Shaping a nanobody against a LuxR family regulator

An arginine reaches out from a loop of the target, a LuxR family two-component transcriptional regulator from Actinomycetes, beside a helix bearing acidic and small nonpolar side chains. All structures and binding outcomes here are computed, not measured.

Target sequence: MIVDDHEVVRRGIADVVAAAVGLEVVAEAGTAADAMRRGALLKPNVALIDLQLPDGTGIDVIRDLAQTSPETRTIVLTSFDDDDAVAAAVECGARAYVLKTVRGAEIVDVVRAVAAGRILLDDRTLTRRRQAHPDPTASLTASETKVLDLVAKGMTNRDIAEELGLAEKTVKNHVTSMLAKLGLSRRTQVIAWVASQHTTSWR

Starting nanobody: QVQLQESGGGLVQAGGSLRLSCAASGSISSRAFVTWYRQAPGKQREWVATMLSSGLKYYASSVEGRFTLSRDNAKNTVYLQMNSLKPEDTAVYYCNLVQDGVDYWGQGTQVTVSS

In silico complex, binder last:
Amino acid sequence: MIVDDHEVVRRGIADVVAAAVGLEVVAEAGTAADAMRRGALLKPNVALIDLQLPDGTGIDVIRDLAQTSPETRTIVLTSFDDDDAVAAAVECGARAYVLKTVRGAEIVDVVRAVAAGRILLDDRTLTRRRQAHPDPTASLTASETKVLDLVAKGMTNRDIAEELGLAEKTVKNHVTSMLAKLGLSRRTQVIAWVASQHTTSWR
Amino acid sequence: QVQLQESGGGLVQAGGSLRLSCAASGSISSRAFVTWYRQAPGKQREWVATMLSSGLKYYASSVEGRFTLSRDNAKNTVYLQMNSLKPEDTAVYYCNLVQDGVDYWGQGTQVTVSS
Repeated sequence: MIVDDHEVVRRGIADVVAAAVGLEVVAEAGTAADAMRRGALLKPNVALIDLQLPDGTGIDVIRDLAQTSPETRTIVLTSFDDDDAVAAAVECGARAYVLKTVRGAEIVDVVRAVAAGRILLDDRTLTRRRQAHPDPTASLTASETKVLDLVAKGMTNRDIAEELGLAEKTVKNHVTSMLAKLGLSRRTQVIAWVASQHTTSWR
Repeated sequence: QVQLQESGGGLVQAGGSLRLSCAASGSISSRAFVTWYRQAPGKQREWVATMLSSGLKYYASSVEGRFTLSRDNAKNTVYLQMNSLKPEDTAVYYCNLVQDGVDYWGQGTQVTVSS
């Protein structure tokens, strides 16, 4: 089973898997709800699960399959090398993770290894990698950190200026600097970015 | 049938290096993949590293950055280069090959790291 909300990516992975000897695509799903329903019904041997889904997380799908189809072995698909997401997947019983940027032949190899009963993750690898991964907010000043929090709450530059006792131009400069340091181009991306940090901490 | 031969174990001082070899003979599938395990006395067998048929490599956290997988396809041999060895790396190292859902095991090779 292949679970990804992006049709082109999902179709491309499905085509590569279907072309591989000894593998069959029994289901595709674009949402967590559909993946849970199809997984419970079809009980696939292996599920490739994107962590970011429109109606939930891939972790929710992994947890549900652990109850409704305990023989299904799960592989996490991710666009990012995200140690928090991988740690959460291991806690839920995932057997491996793979970046979506790898070649189709490499995805097939991981599917075969997991189908053969291999676990290509350990808790110590994830903990060590997470500790070595830089905090994305470590380069923020104290003012930029305060501004990040208030922008994430949906406050305008004027509201933030009143809250912090700063000139509105000073707040605008902090927002611009904070966005650049986080690799973001627009303030509307901050809410989604902060949510992705909490989502990667996995409830 | 597949036979595996491990070699390259021995006694080494802490901070030293060894290279283990896993040579496979017989009918080897292009989809076969190789895993190294190790077992210290009185402990459970521990996963060390896996080389997939595509060349993807996975390492246990305890060895990442110190151990490196490589292979020679002409010799059907996978190598485990072990650098910066520590006394806790002392174990019998086992090579495992999987093809067509079947596990093949070597006899193991002893690695001893003295302080």

Numbering is sequential along each chain, not by an antibody scheme. That arginine is the target's Arg118, and the helix includes Glu106, Asp109, Val110 and Ala113. Each candidate makes swaps in the incumbent, the best binder so far, and is compared with it.

1. Does Phe33Asp + Ser53Gly hurt or help binding? Prediction: it hurts greatly. In the incumbent, Phe33 of CDR1 rests against the target's Ala113 and Arg118, while Ser53 of CDR2 hydrogen-bonds to the target's Asp109. The candidate has no reliable pose. Losing the ring, the hydroxyl or both could be responsible.

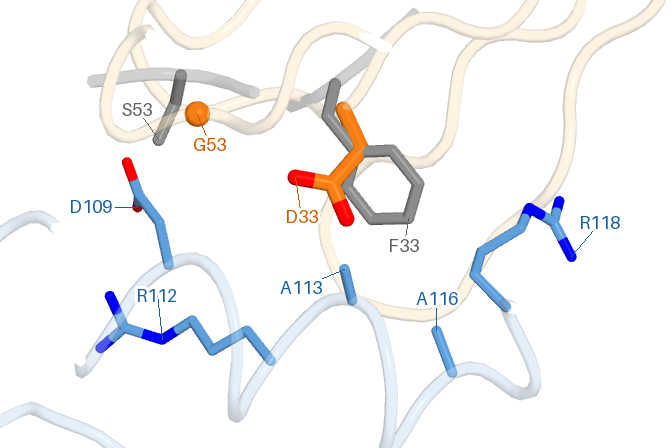
Phe33Asp + Ser53Gly overlaid on the incumbent's pose near target Asp109, Ala113 and Arg118, with old side chains gray, new ones orange and target residues blue. In every panel, a dashed line is a polar contact in that particular model; the text goes by what most predictions agree on, which may be fewer bonds.

2. Could you advise whether Ser53Asp + Tyr58His weakens or strengthens the grip? Prediction: it weakens it sharply. Tyr58 of CDR2 lies against the target's Val110 and Leu120, a nonpolar patch that may suit histidine poorly. Asp53 would also bring a negative charge up to the target's Asp109. With no dependable pose, both explanations remain inferences.

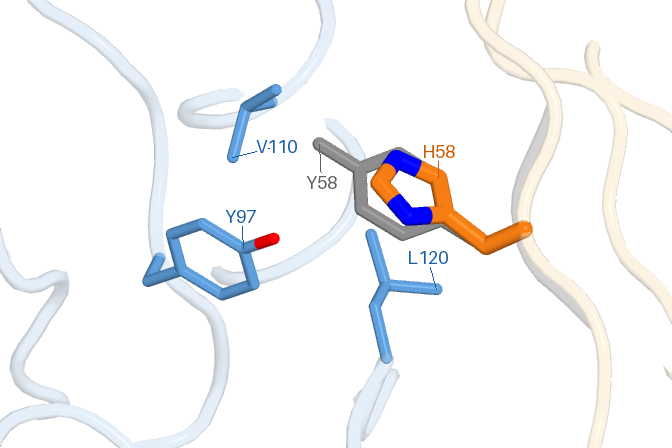
Tyr58His overlaid on the incumbent's pose beside target Tyr97, Val110 and Leu120.

3. Is Leu52Tyr + Asn96Trp bad news for binding? Prediction: yes, very bad news. Leu52 of CDR2 nestles against the target's Asp109 and Val110, and Asn96 of CDR3 hydrogen-bonds to its Arg118. Both replacements are bulkier and may crowd the interface, though the model finds no convincing arrangement to show it.

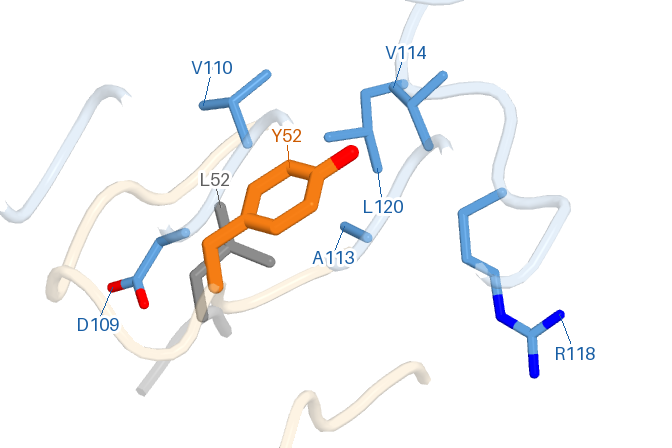
Leu52Tyr overlaid on the incumbent's pose near target Asp109, Val110 and Ala113.

4. Would Ser53Thr + Val98Arg make the binder worse or better? Prediction: worse. The binder's Val98, in CDR3, only grazes the target's Arg118, and an arginine there could repel it. Threonine keeps the hydroxyl that Ser53 offers to the target's Asp109 but adds a methyl branch. The pose is uncertain, and neither swap can be singled out.

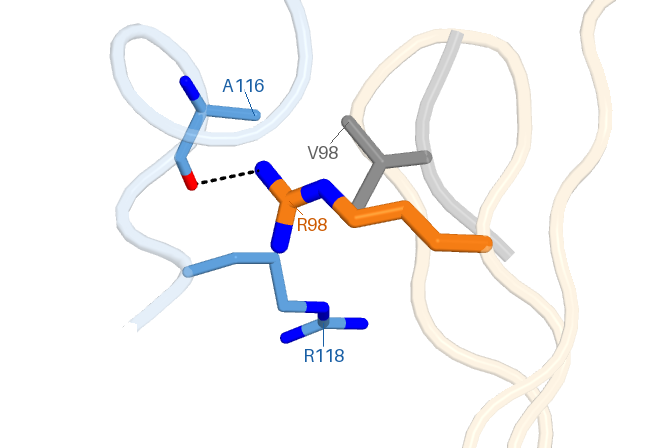
Val98Arg beside target Ala116 and Arg118.

5. Does Phe33Met + Leu52Phe hurt or help? Prediction: it hurts badly. The flat ring against the target's Ala113 and Arg118 becomes a flexible chain, while the leucine against its Asp109 and Val110 becomes a larger ring. No trustworthy pose emerges. Both positions stay hydrophobic, so shape probably matters at one or both.

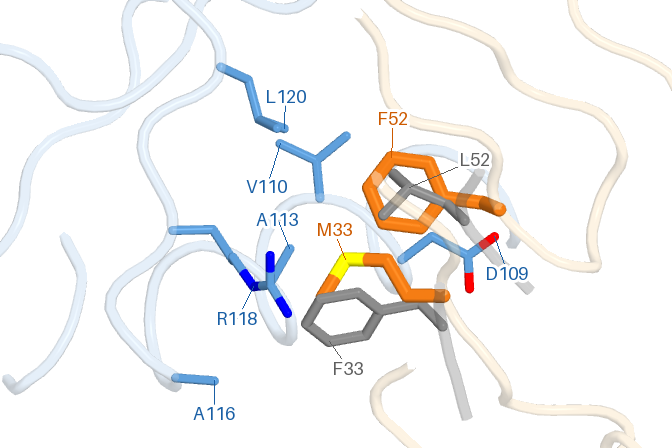
Phe33Met + Leu52Phe near target Asp109, Val110, Ala113 and Arg118.

6. Does Leu56Val weaken or strengthen the grip? Prediction: it weakens it greatly. Leu56 of CDR2 leans on the target's Glu106, and with valine the binder has no settled placement. A shorter side chain may fail to reach, although that contact hardly explains so large a loss.

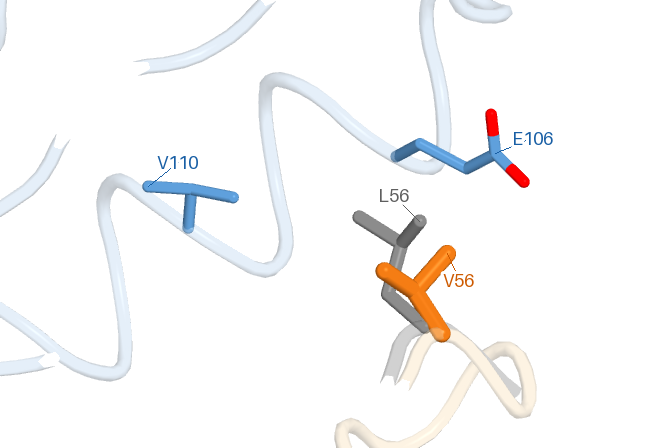
Leu56Val overlaid on the incumbent's pose beside target Glu106 and Val110.

7. May I ask whether Tyr58Phe is bad news? Prediction: no, it is good news. Phe58 keeps tyrosine's contacts with the target's Val110 and Leu120 and adds one with the target's Val98, on a strand. Shedding the hydroxyl probably lets the ring settle into these nonpolar surroundings. This candidate becomes the incumbent.

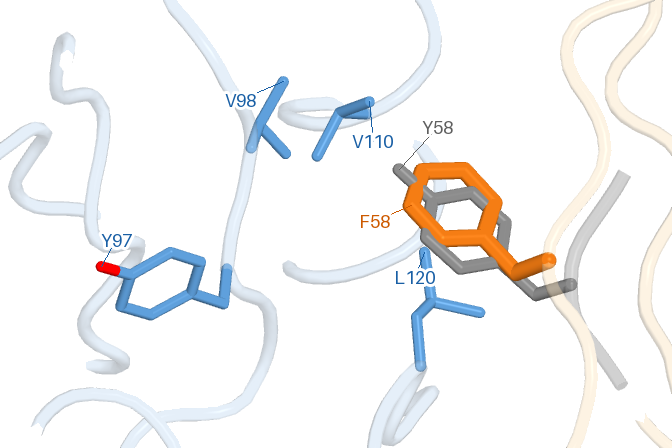
Tyr58Phe among target Tyr97, Val98, Val110 and Leu120.

8. Hypothetically, would Phe58Ser + Asp103Ser make binding worse or better? Prediction: far worse. Serine is too small to cover the target's Val98, Val110 and Leu120 as Phe58 does. The other swap removes the charge behind the salt bridge from Asp103 of CDR3 to the target's Arg118. Either loss could explain why no firm pose is found.

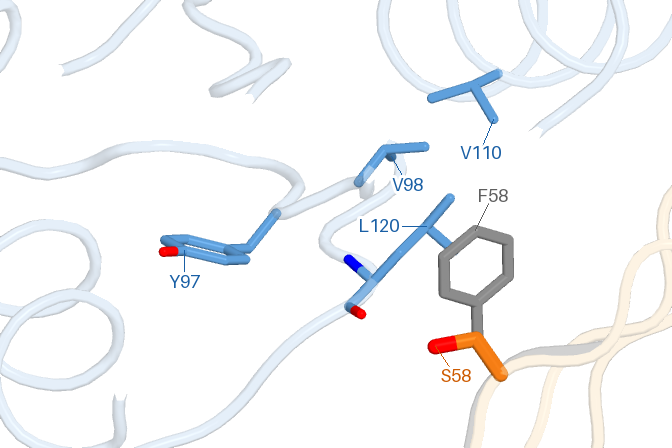
Phe58Ser overlaid on the incumbent's pose near target Val98, Val110 and Leu120.

9. Can you say whether Ser54Arg + Gln99Asn hurts or helps? Prediction: it helps greatly. Ser54 of CDR2 hydrogen-bonds to the target's Asp109, including through the backbone. Arg54 keeps the backbone bond, forms a salt bridge with Asp109, packs against it and the target's Ala105, and hydrogen-bonds to the Ala105 backbone. Elsewhere, the binder's Leu56 picks up the target's Val102, while Phe33 loses touch with the target's Ala116. Position 99 of CDR3 has no lasting contact before or after, so arginine is the likelier cause, though it is not tested alone. Both swaps enter the incumbent.

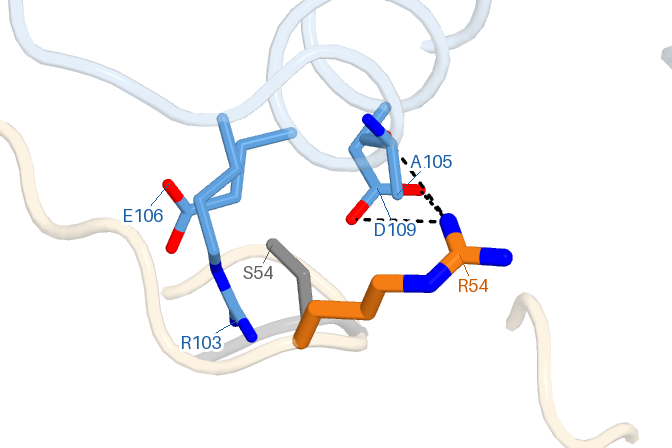
Ser54Arg beside target Arg103, Ala105, Glu106 and Asp109.

10. Does Thr50Asp + Leu52Ile weaken or strengthen the grip? Prediction: it weakens it severely. Thr50 of CDR2 sits against the target's Leu120, where a charge would be costly to bury. Isoleucine branches closer to the backbone than Leu52 and may fit the target's Asp109 and Val110 less well. No credible pose is available to check either idea.

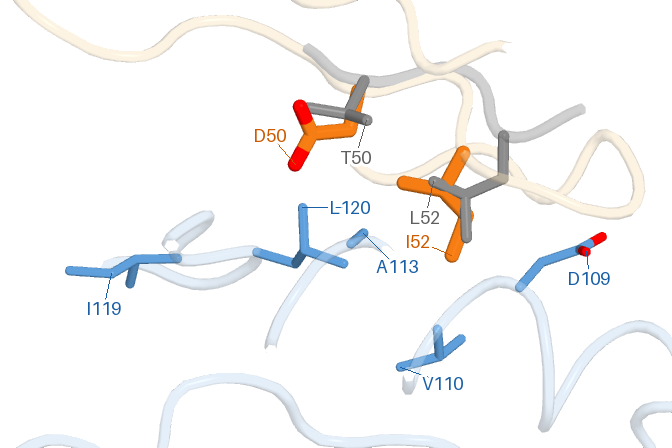
Thr50Asp + Leu52Ile overlaid on the incumbent's pose near target Asp109, Val110 and Leu120.

11. Is Ser53Gly + Arg54Met bad news for the binder? Prediction: yes, it is bad news. Gly53 gives up serine's hydrogen bond and merely brushes the target's Asp109. Met54 retains the packing against the target's Ala105 and Asp109 and the backbone bond to Asp109, but loses the salt bridge and the bond to Ala105. This suggests that packing alone cannot replace polar partners here.

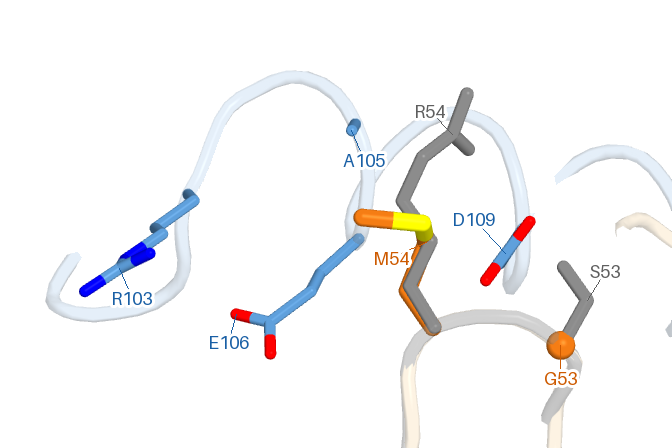
Ser53Gly + Arg54Met near target Ala105 and Asp109.

12. Would Arg54His + Val98Trp make binding worse or better? Prediction: better. His54 trades the salt bridge for a hydrogen bond to the target's Asp109, keeping the backbone bond to it and the packing on Ala105 and Asp109. The bond to Ala105 goes, and a backbone bond to the target's Arg103 appears. Where the binder's Val98 hardly reached Arg118, Trp98 spreads over the target's Arg112 and Ala116. Thr35 of CDR1 also gains a hydrogen bond to the target's Arg118. The credit cannot be divided, and both swaps are carried forward.

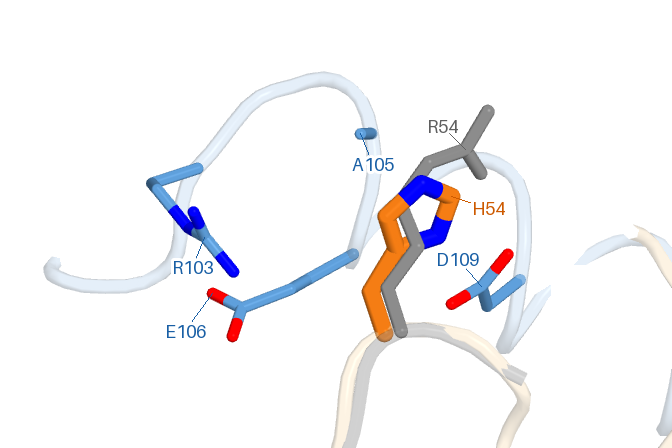
Arg54His beside target Arg103, Ala105, Glu106 and Asp109.

13. Does Thr35Asp + Trp98Met hurt or help? Prediction: neither. Asp35 replaces threonine's hydrogen bond with a salt bridge and packing against the target's Arg118. Met98 gives up tryptophan's hold on the target's Arg112 and Ala116, only skimming Ala116 and Arg118. A gain may be cancelling a loss, and the incumbent stays.

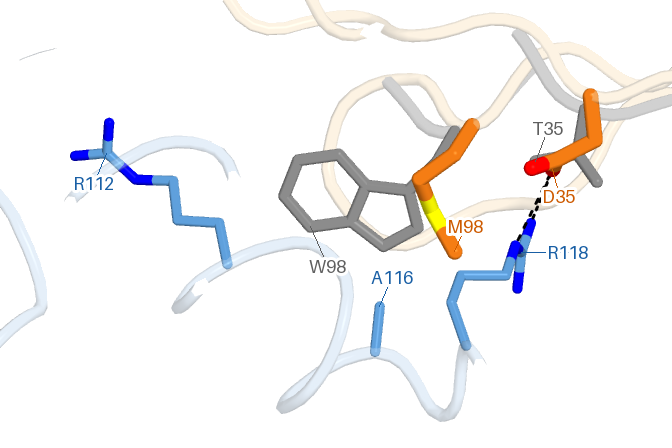
Thr35Asp + Trp98Met near target Arg112, Ala116 and Arg118.

14. Could you tell me whether Thr50Met + Leu56Gly weakens or strengthens the grip? Prediction: it weakens it markedly. Methionine may be too long for the space Thr50 fills against the target's Leu120. Glycine removes the side chain with which Leu56 covers the target's Val102 and Glu106, echoing the shortening to valine. The resulting pose is too doubtful to interpret.

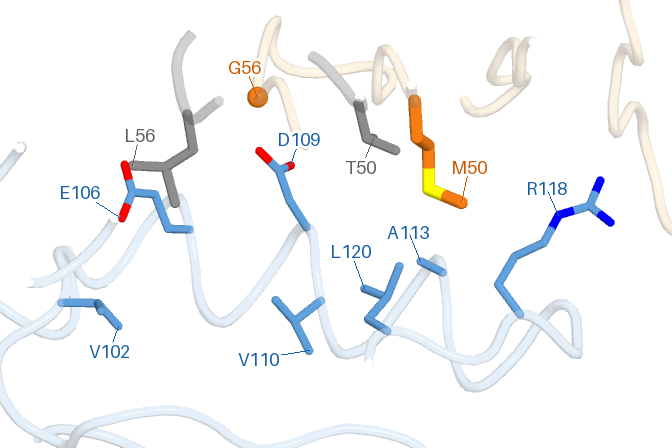
Thr50Met + Leu56Gly near target Val102, Glu106 and Leu120.

15. Is Phe58Ile bad news? Prediction: yes, very bad news. Phe58 spans the target's Val98, Val110 and Leu120, whereas isoleucine yields no reliable pose. Since isoleucine is also nonpolar, and tyrosine is tolerated, this patch seems to need a broad six-membered ring.

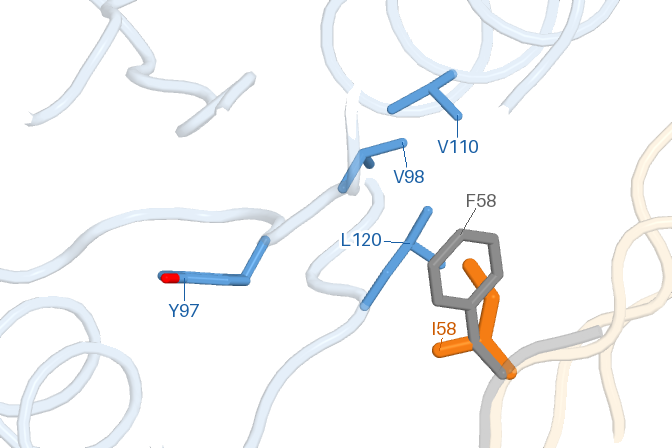
Phe58Ile overlaid on the incumbent's pose among target Val98, Val110 and Leu120.

16. Would Phe33Ile make the binder worse or better? Prediction: far worse. Ile33 still meets the target's Ala113 but loses phenylalanine's contact with Arg118. The binder's Trp98 now touches that arginine, while Thr35 loses its hydrogen bond to it. The ring probably supports the arginine's flat, charged end, which would also fit the losses in candidates carrying aspartate or methionine here.

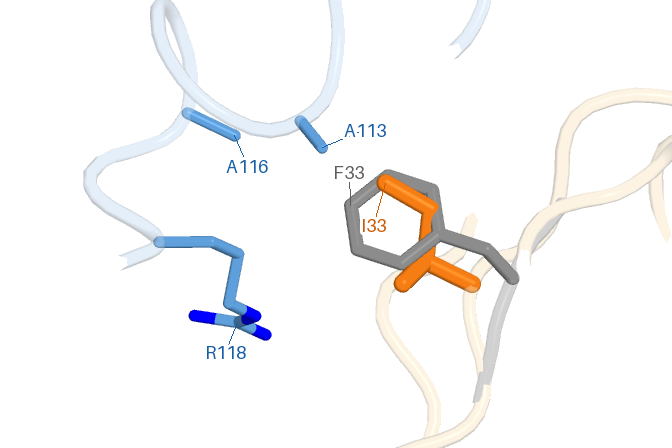
Phe33Ile beside target Ala113, Ala116 and Arg118.

The best design overall is candidate 12, carrying Ser54His + Tyr58Phe + Val98Trp + Gln99Asn relative to the start. It is predicted to bind far better than the starting nanobody, with a confidently modelled interface.

Final sequence: QVQLQESGGGLVQAGGSLRLSCAASGSISSRAFVTWYRQAPGKQREWVATMLSHGLKFYASSVEGRFTLSRDNAKNTVYLQMNSLKPEDTAVYYCNLWNDGVDYWGQGTQVTVSS

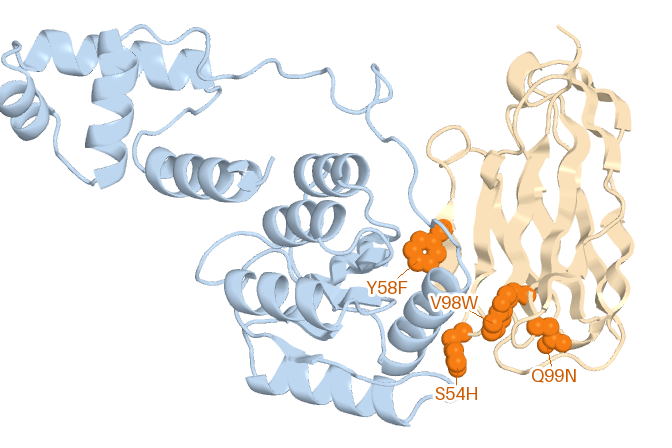
The whole final complex, with the target pale blue, the binder pale orange and side chains that differ from the start as orange spheres.

What does this target want from a binder? Around its Arg118, the predictions favor an aromatic ring at binder position 33, with polar or acidic partners at 35, 96 and 103. At its Asp109, they favor serine at 53 and a larger hydrogen-bond donor, histidine or arginine, at 54. Its Val98, Val110 and Leu120 are best covered by phenylalanine at 58, supported by Thr50, Leu52 and the framework's Trp47. Leucine at 56 reaches the target's Val102 and Glu106, and tryptophan at 98 appears to suit its Arg112 and Ala116.

The predictions disfavor replacing the ring at 33 or 58 with isoleucine, or shortening Leu56. Less certainly, because the evidence comes from paired swaps, they argue against resizing or reshaping positions 50 and 52, removing hydrogen-bond donors at 53 and 54, and placing like charges beside the target's Asp109 or Arg118.